The nanobody covered a patch of an ABM domain-containing protein where helices lay beside a strand. The helices offered aromatic and aliphatic side chains interspersed with acidic ones, while the strand offered a pair of arginines and a backbone open to hydrogen bonding.

Target sequence: MPYTNSAASNLNHGFAVAINIVAKEGKGDAMAEILRGLIEPTMSEEGVKFFVPYRSPTDPLSFFVYELYVDEAGWEAHNNAPHFLDVVDELVSLAAHRQRIPFVPFA

Starting nanobody sequence: QVQLQESGGGLVQPGGSLRLSCAASGFTSKFDYFSWVRQAPGEGREWVSGIDSNGRIKDYADSVKGRFTIARDNVKNTLYLLMDSLKSDDTAVYYCAKSATDFSGLLDIPGISWGQGTQVTVSS

In silico complex, binder last:
């Protein structure tokens, strides 16, 4: 039997973005605070289903962010949102490495 | 398939300026991320700068911050690198790179398309 996620929220529907970030040495807590501060305003955007940051339990400089948007336009709106633009330069300056990877459902 | 063609390299004195261009043709996507990567003689490749699909997120290696500016023109499908205050350490072949993800600091991600490179030489 295939595994079924039948919750009211269909996590296999929408436009997903996986974010990997490694903060610069000594900057892990600062990065965590930026990501934490983005949760409430990002979740308030009309086109956002989920915005969930994770911090690695084995490398405190390493973060993963799961983002799920209603569609691609939702992601474009997030990238133009004032709360994101207000912090993006600082986020980038604290990162040693960043990668953003878009995904769409395949099943 | 995408094709990337760099231009604008050359010989310049320390303190000088150059503007590199990279024309992208063939298959391109609005998710395309572009980067400049350089390789000095006898060295590995070094990521220099990257820019997201809308040109809103720009990132730079610490070694070039404040001196280099990345830009893109999505109508012309052209990527630029304005290099100011050039130093001898900037001497390298500069490559334009395209990927489906933005990246900084690491070059070992899959799916990067590379141009042929353009030589920048800063003579002391």
């Amino acid at each position: 039997m295939p595994y079924t996620n039948s919750a009211a929220s269909n996590l296999n529907h929408g436009f997903a973005v996986a974010i990997n970030i490694v903060a610069k040495e000594g900057k892990g807590d600062a990065m965590a605070e930026i990501l934490r501060g983005l949760i409430e305003p990002t979740m308030s955007e009309e086109g956002v289903k989920f915005f969930v940051p994770y911090r690695s339990p084995t490398d405190p400089l390493s973060f993963f962010v799961y983002e799920l948007y209603v569609d691609e336009a939702g992601w474009e709106a997030h990238n133009n949102a004032p709360h994101f633009l207000d912090v993006v330069d600082e986020l980038v300056s604290l990162a040693a490495h960043r990668q953003r990877i878009p995904f769409v459902p395949f099943a | 398939q995408v094709q990337l063609q760099e231009s604008g390299g050359g010989l310049v004195q320390p303190g000088g300026s150059l503007r590199l261009s990279c024309a992208a043709s063939g298959f391109t996507s609005k998710f395309d991320y572009f980067s400049w990567v350089r390789q000095a003689p006898g060295e590995g490749r070094e990521w220099v700068s990257g820019i997201d699909s809308n040109g809103r997120i720009k990132d730079y290696a610490d070694s070039v911050k404040g001196r280099f500016t990345i830009a893109r023109d999505n109508v012309k499908n052209t990527l630029y690198l304005l290099m100011d205050s050039l130093k001898s350490d900037d001497t390298a072949v500069y490559y334009c790179a395209k990927s489906a993800t933005d990246f900084s600091g690491l070059l070992d991600i899959p799916g990067i398309s590379w141009g042929q490179g353009t030589q920048v030489t800063v003579s002391s």

Residues are numbered sequentially along each chain, not by an antibody scheme. At the start, the binder's CDR1 placed F31 against target F15, E72 and W75, and CDR2 set I57 against target F84 and V88. CDR3 followed the strand, with D102 forming salt bridges to target R98 and R100.

All structures and binding outcomes here were computed, and none came from an experiment. Each candidate was compared with its parent, the best design up to that point, and its mutations were kept only if it became the new parent.

## Candidate 1: I109N

I109N, in CDR3, decreased predicted affinity. The isoleucine had only grazed target Q99, and with asparagine the binder could not be placed reliably. So small a contact did not explain the loss, though a nonpolar residue here may have supported the loop's shape.

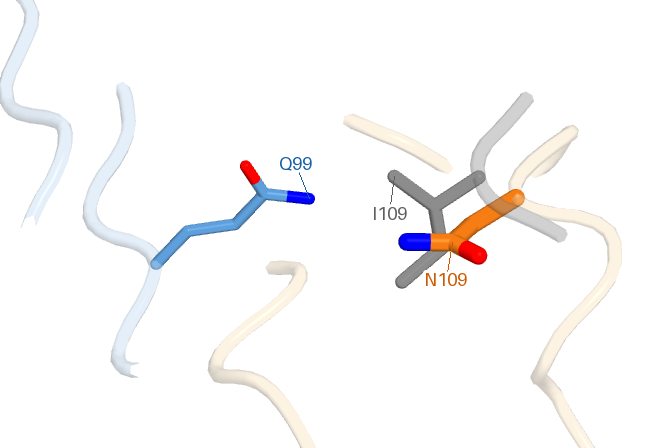
I109N beside target Q99, with the old side chain in gray, the new one in orange and the target's residues in blue. Throughout, dashed lines are the polar contacts of just the one model drawn; a bond that most other predictions lack is treated as absent in the text.

## Candidate 2: F31I

F31I, in CDR1, left predicted affinity about the same and was not kept. The phenylalanine had rested against target F15, E72 and W75. The tie hinted that an aromatic ring was dispensable, but the modelled complex was too uncertain to show what isoleucine did instead.

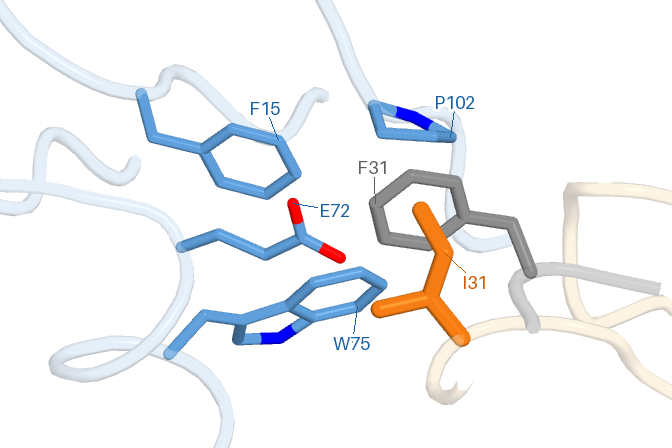
F31I with target F15, E72, W75 and P102.

## Candidate 3: D52G+I57L+D102I+L106I

D52G+I57L+D102I+L106I was predicted to weaken binding. In the parent, D52 in CDR2 had paired with target R100, and D102 in CDR3 with both R98 and R100. Binder I57 had met target F84 and V88, and binder L106 had met target H97. No dependable pose emerged. Removing both acids near the arginines was a plausible cause, but no mutation could be singled out.

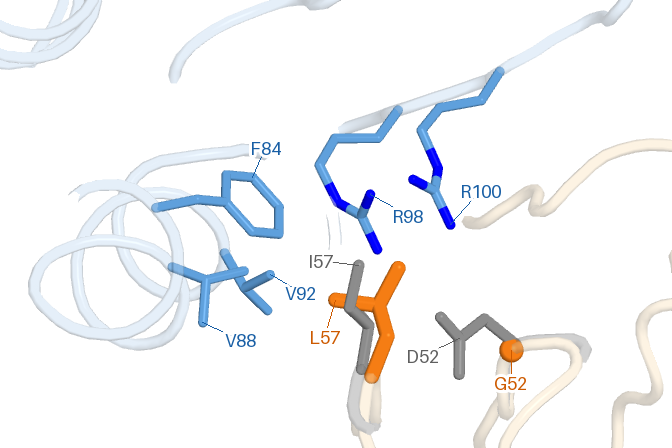
I57L and D52G laid onto the parent's pose, with target F84, V88, V92, R98 and R100.

## Candidate 4: K58G+S104A

Predicted affinity fell with K58G+S104A. K58 in CDR2 had lightly brushed target V92, while S104 in CDR3 had shared a backbone hydrogen bond with target R98. Alanine can make that bond too, and the new pose was uncertain, so the contacts left the result unexplained. Glycine may have made CDR2 too flexible.

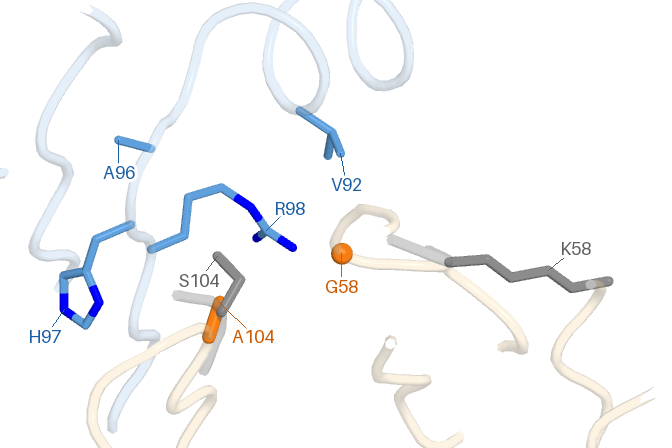
S104A and K58G overlaid on the parent's pose, with target V92, A96, H97 and R98.

## Candidate 5: F31R+Y33W+R56Y+D102W

F31R+Y33W+R56Y+D102W, spanning all three CDRs, was expected to hurt binding. It put a charge where binder F31 had met target F15, E72 and W75, and enlarged Y33, which had no consistent partner. It also replaced R56, hydrogen bonded to target N80, and D102, the acid serving target R98 and R100. Without a reliable pose, the loss of nonpolar contact and charge pairing was only a possible explanation.

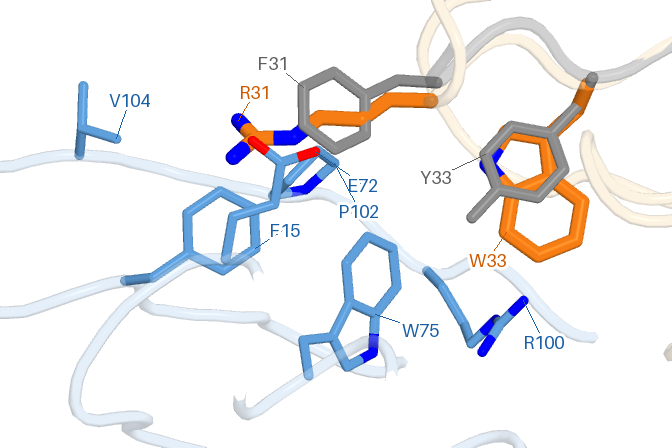
F31R and Y33W laid onto the parent's pose, with target F15, E72, W75, R100, P102 and V104.

## Candidate 6: I57L+S104D

I57L+S104D lowered predicted affinity. Binder I57 had leaned on target F84 and V88, and S104 had bonded to the backbone of target R98. Neither replacement could be positioned with confidence. Aspartate might seem a natural partner for that arginine, but a backbone bond says little about the side chain's surroundings, which may have been unsuited to a charge.

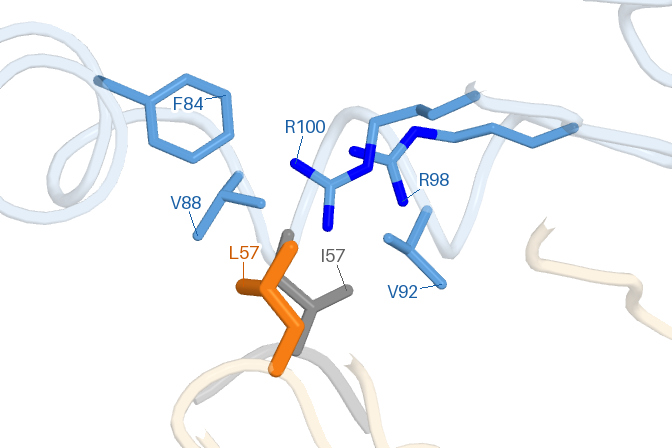
I57L with target F84, V88, V92, R98 and R100.

## Candidate 7: D52R+A100S+D102E

D52R+A100S+D102E increased predicted affinity and became the parent. In CDR2, residue 52 gave up its salt bridge to target R100 and, as arginine, lay against target W75, a common pairing of a cation with an aromatic ring. In CDR3, E102 kept the salt bridges to target R98 and R100 and added a backbone hydrogen bond with R100. Its extra carbon may have let side chain and backbone engage together. A100S lost a faint contact with target P102.

Elsewhere, framework W47 and D62 gained contacts with target V92 and S93, binder I57 moved from target F84 and V88 to N79, and T101 lost its hydrogen bond to target Q99. The credit belonged to the set as a whole.

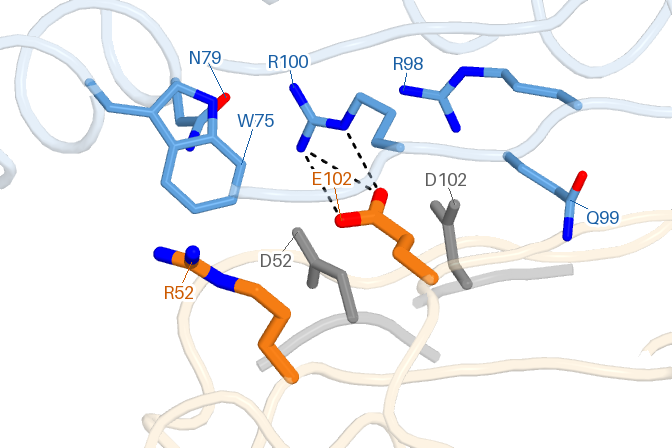
D102E and D52R with target W75, N79, R98, Q99 and R100.

## Candidate 8: S100A+E102D+F103I+S104T

With S100A+E102D+F103I+S104T, all in CDR3, predicted affinity dropped sharply. Binder E102 and S104 had held the target strand at R98 and R100, whereas F103 only skimmed target R98 and Q99 and S100 had no regular contact. The candidate had no trustworthy pose. Shortening the acid while adding two beta-branched residues may have distorted the segment that paired with the strand.

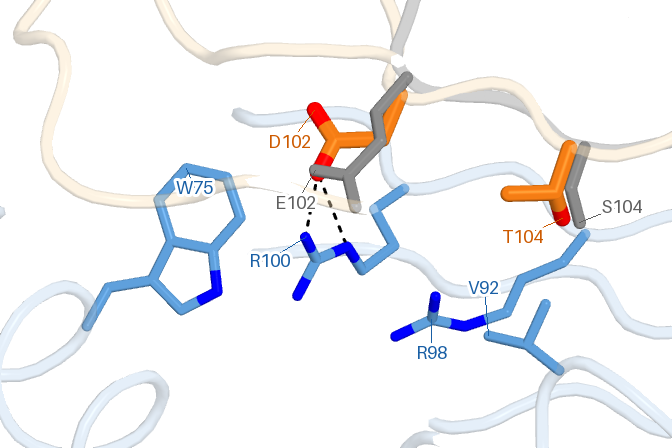
E102D and S104T with target W75, V92, R98 and R100.

## Candidate 9: I57L

On its own, I57L was predicted to strengthen binding, and it was carried forward. This CDR2 side chain exchanged polar target N79 for F84, probably a better partner for a hydrocarbon. Binder T101 regained its hydrogen bond to target Q99, although E102 lost its salt bridge to target R98 and R52 came near the similarly charged target R100. The same leucine had appeared in candidates 3 and 6, where its companions or the earlier parent may have masked its value.

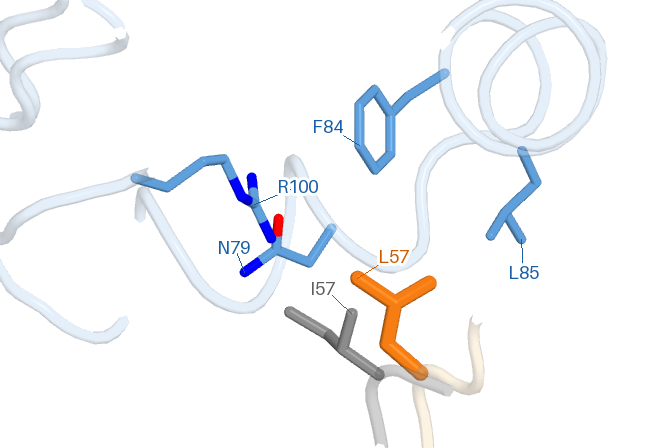
I57L with target N79, F84, L85 and R100.

## Candidate 10: N54S

N54S, in CDR2, made no appreciable difference to predicted affinity, so the parent stayed. Serine lost the asparagine's hydrogen bond to target E76, while CDR3 both gained and lost contacts along the strand. That bond was probably worth little, as is common where water can substitute.

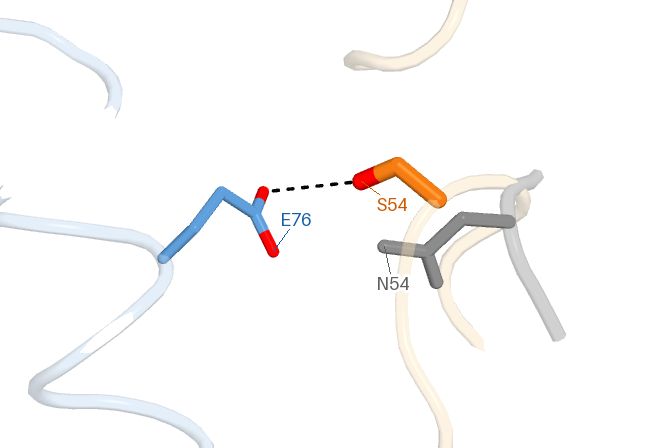
N54S beside target E76.

## Candidate 11: F31L+N54S+D59M+T101I

F31L+N54S+D59M+T101I produced a large increase in predicted affinity and became the parent. In CDR2, D59 had made only glancing contact with target V88, V92 and R98, whereas methionine settled against both valines. In CDR3, T101I traded a hydrogen bond to target Q99 for close packing and stayed against the target's own I101. Binder L31 kept the phenylalanine's partners, and S54 gave up the bond to target E76.

Binder L57 also reached target V88, and E102 recovered its salt bridge to target R98. Better matching of nonpolar surfaces was a likely reason for the gain, though the individual contributions were not separated.

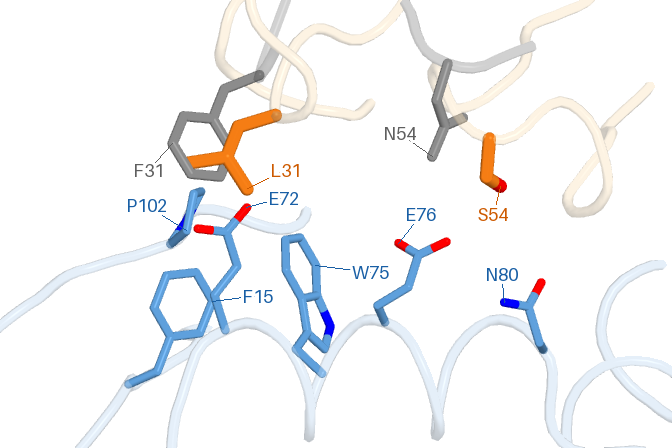
F31L and N54S with target F15, E72, W75, E76, N80 and P102.

## Candidate 12: K30R

Predicted affinity held steady with K30R, which was not adopted. The CDR1 lysine had hardly reached target E72, while arginine lay against it and formed a salt bridge. The new pairing may have only repaid the cost of pulling charged groups away from water.

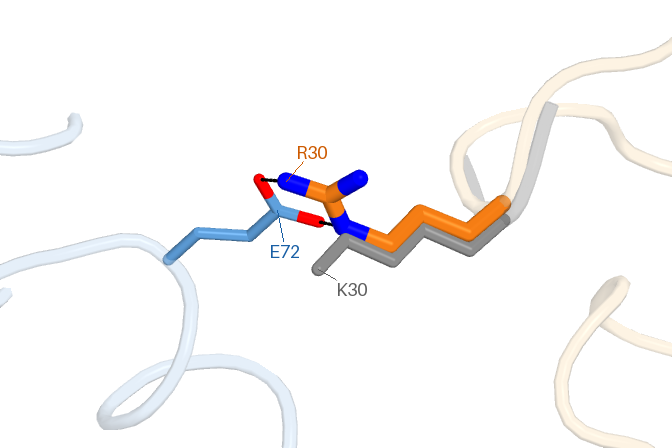
K30R beside target E72.

## Candidate 13: L106S+L107V

L106S+L107V, in CDR3, was expected to help binding and became the parent. Serine kept the leucine's contact with target H97 and restored a backbone hydrogen bond to target A96 that had been lost in candidate 11. Binder S104 also came to rest against target V92. The smaller residue may have let the loop sit closer to the strand. Binder residue 107 had no lasting contact before or after, but could have contributed indirectly.

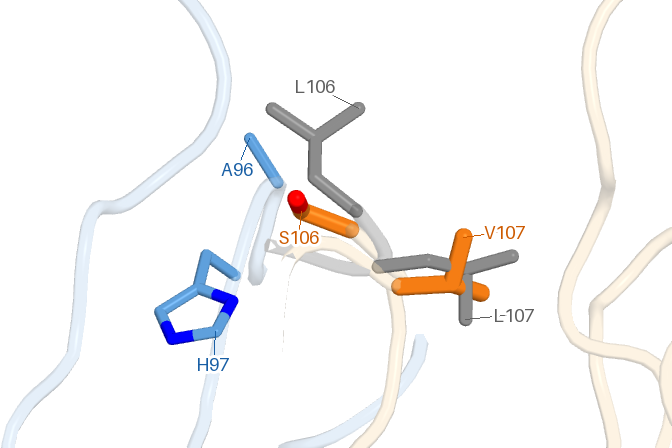
L106S and L107V with target A96 and H97.

## Candidate 14: L57D+K58S+I101L

L57D+K58S+I101L was predicted to weaken binding greatly. Binder L57 had nestled among target N79, F84, L85 and V88, and aspartate retained only a trace of contact with N79. K58S lost light contacts with target V88 and D89, and I101L kept target I101 but lost Q99. Binder R52 also left target W75. Putting a charge against a largely nonpolar patch was the likeliest culprit, although it was not tested alone.

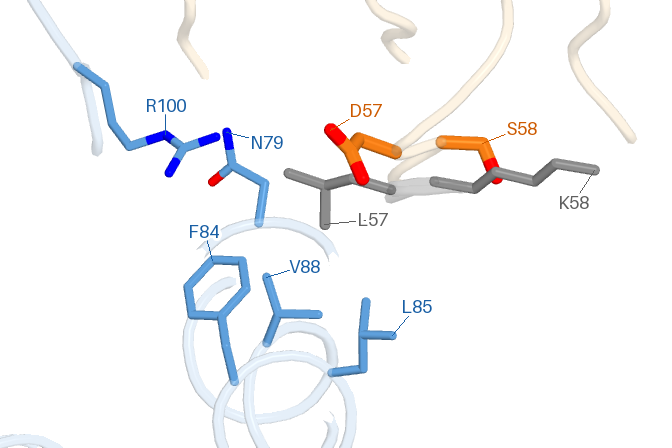
L57D and K58S with target N79, F84, L85, V88 and R100.

## Candidate 15: S100T+G105S

S100T+G105S decreased predicted affinity. Both CDR3 positions had been only marginally in touch with the target. Now T100 pressed against target P102 and S105 hydrogen bonded to the backbone of target A95, but binder S106 lost its backbone bond to target A96. The additions may have nudged the loop out of alignment.

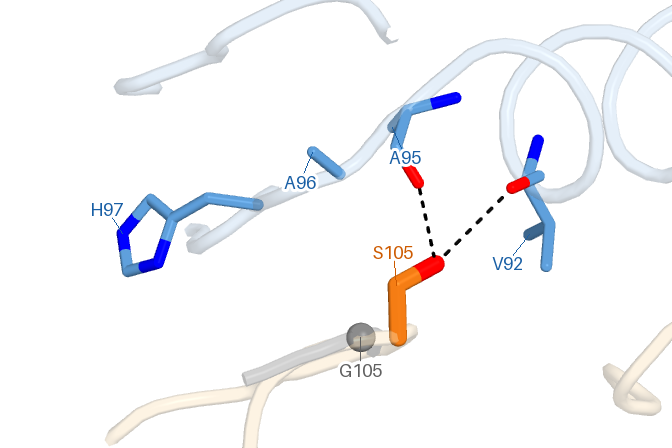
G105S with target V92, A95, A96 and H97.

## Candidate 16: F103E

F103E, in CDR3, caused a steep decrease in predicted affinity. Phenylalanine had only skimmed target R98 and Q99, and glutamate made hydrogen bonds to target H97 and Q99. In CDR2, however, L57 lost target N79 and L85, and M59 lost target V88. The ring may have braced the binder's own loops, a role its sparse target contacts would not reveal.

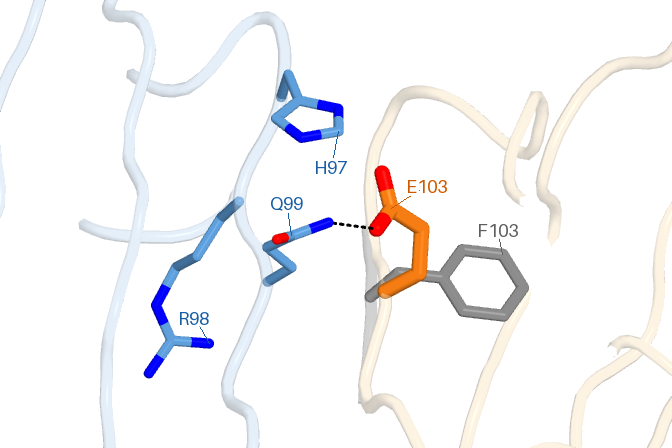
F103E with target H97, R98 and Q99.

## Candidate 17: L31F+E102D

L31F+E102D, which restored two starting residues, was expected to hurt binding badly. Binder F31 kept target F15 and E72 but lost W75. The shorter D102 held target R100 but lost R98, and S106 lost its backbone bond to target A96, despite new CDR3 bonds to target H97. As in candidate 8, shortening the acid accompanied a large loss, which suggested that its reach mattered, though neither candidate isolated it.

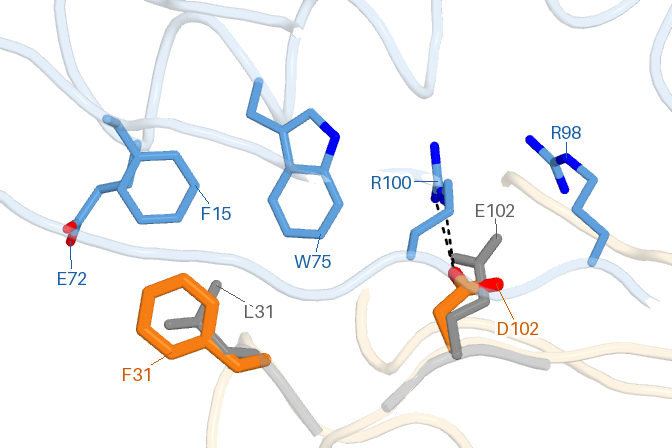
E102D and L31F with target F15, E72, W75, R98 and R100.

## Candidate 18: G105L

Predicted affinity fell substantially with G105L. The CDR3 glycine had just brushed target A96, and leucine sat against both A95 and A96. Meanwhile binder L31 lost target W75, and L57 lost target N79 and L85. Together with candidate 15, this suggested that glycine's small size or backbone freedom helped the binder seat properly.

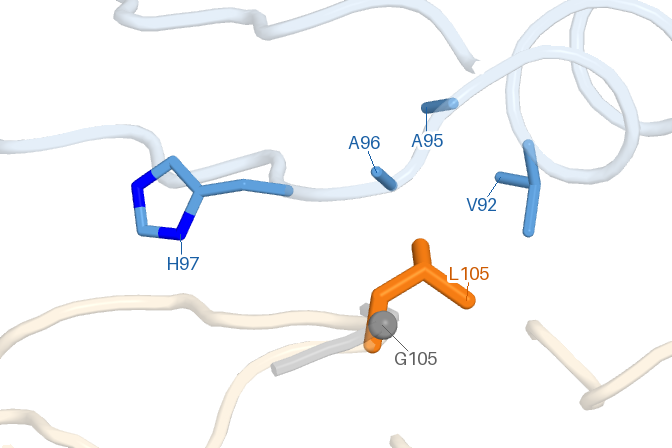
G105L with target V92, A95, A96 and H97.

## Candidate 19: R56F+L57I+I109V

R56F+L57I+I109V left predicted affinity essentially unchanged and was not kept. In CDR2, F56 met target N80 as arginine had, while I57 kept target N79 and F84 but lost L85 and V88. In CDR3, V109 remained at the fringe of target H97 and Q99. Binder M59 and K65 lost target V88 and D89, respectively, but new hydrogen bonds from S104 and S106 to target H97 may have compensated.

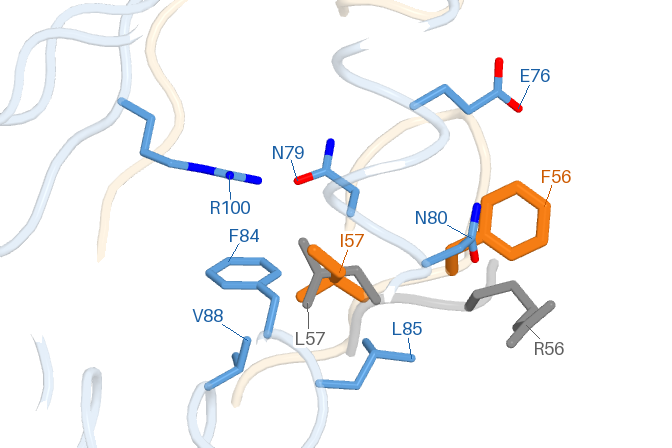
L57I and R56F with target E76, N79, N80, F84, L85, V88 and R100.

## The final design

Candidate 13 was the best overall, with predicted affinity far above that of the starting nanobody. It carried F31L+D52R+N54S+I57L+D59M+A100S+T101I+D102E+L106S+L107V, accumulated through candidates 7, 9, 11 and 13, and its interface was modelled with confidence.

Final sequence: QVQLQESGGGLVQPGGSLRLSCAASGFTSKLDYFSWVRQAPGEGREWVSGIRSSGRLKMYADSVKGRFTIARDNVKNTLYLLMDSLKSDDTAVYYCAKSSIEFSGSVDIPGISWGQGTQVTVSS

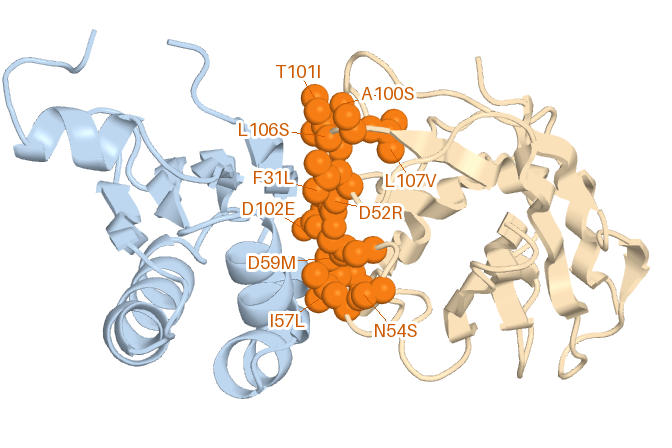
The final complex, with the target in pale blue, the binder in pale orange and side chains that differ from the start as orange spheres.

## What this target wanted

Over the helices, the predictions favored nonpolar binder side chains: leucine at 31 against target F15, E72 and W75, leucine at 57 against target F84, L85 and V88, and methionine at 59 across target V88 and V92. Binder R52 covered target W75, and framework W47, D62 and K65 added support at target V92, K24 and D89.

Along the strand, they favored a CDR3 whose residues 102, 104 and 106 bonded backbone to backbone with target R100, R98 and A96. The preferred binder residues were isoleucine at 101, glutamate at 102 to reach both arginines, phenylalanine at 103, glycine at 105 and small serines at 104 and 106. Many of these preferences came from combined mutations, and the most direct evidence was at binder positions 57, 103 and 105.

The predictions argued against an acid at binder positions 57, 103 or 104, a shorter or uncharged residue at 102, added bulk at 105 and asparagine at 109. Polar contacts gained or lost at binder positions 30 and 54 mattered little. Extra local contacts tended not to pay when they loosened the modelled hold on the helices or the strand.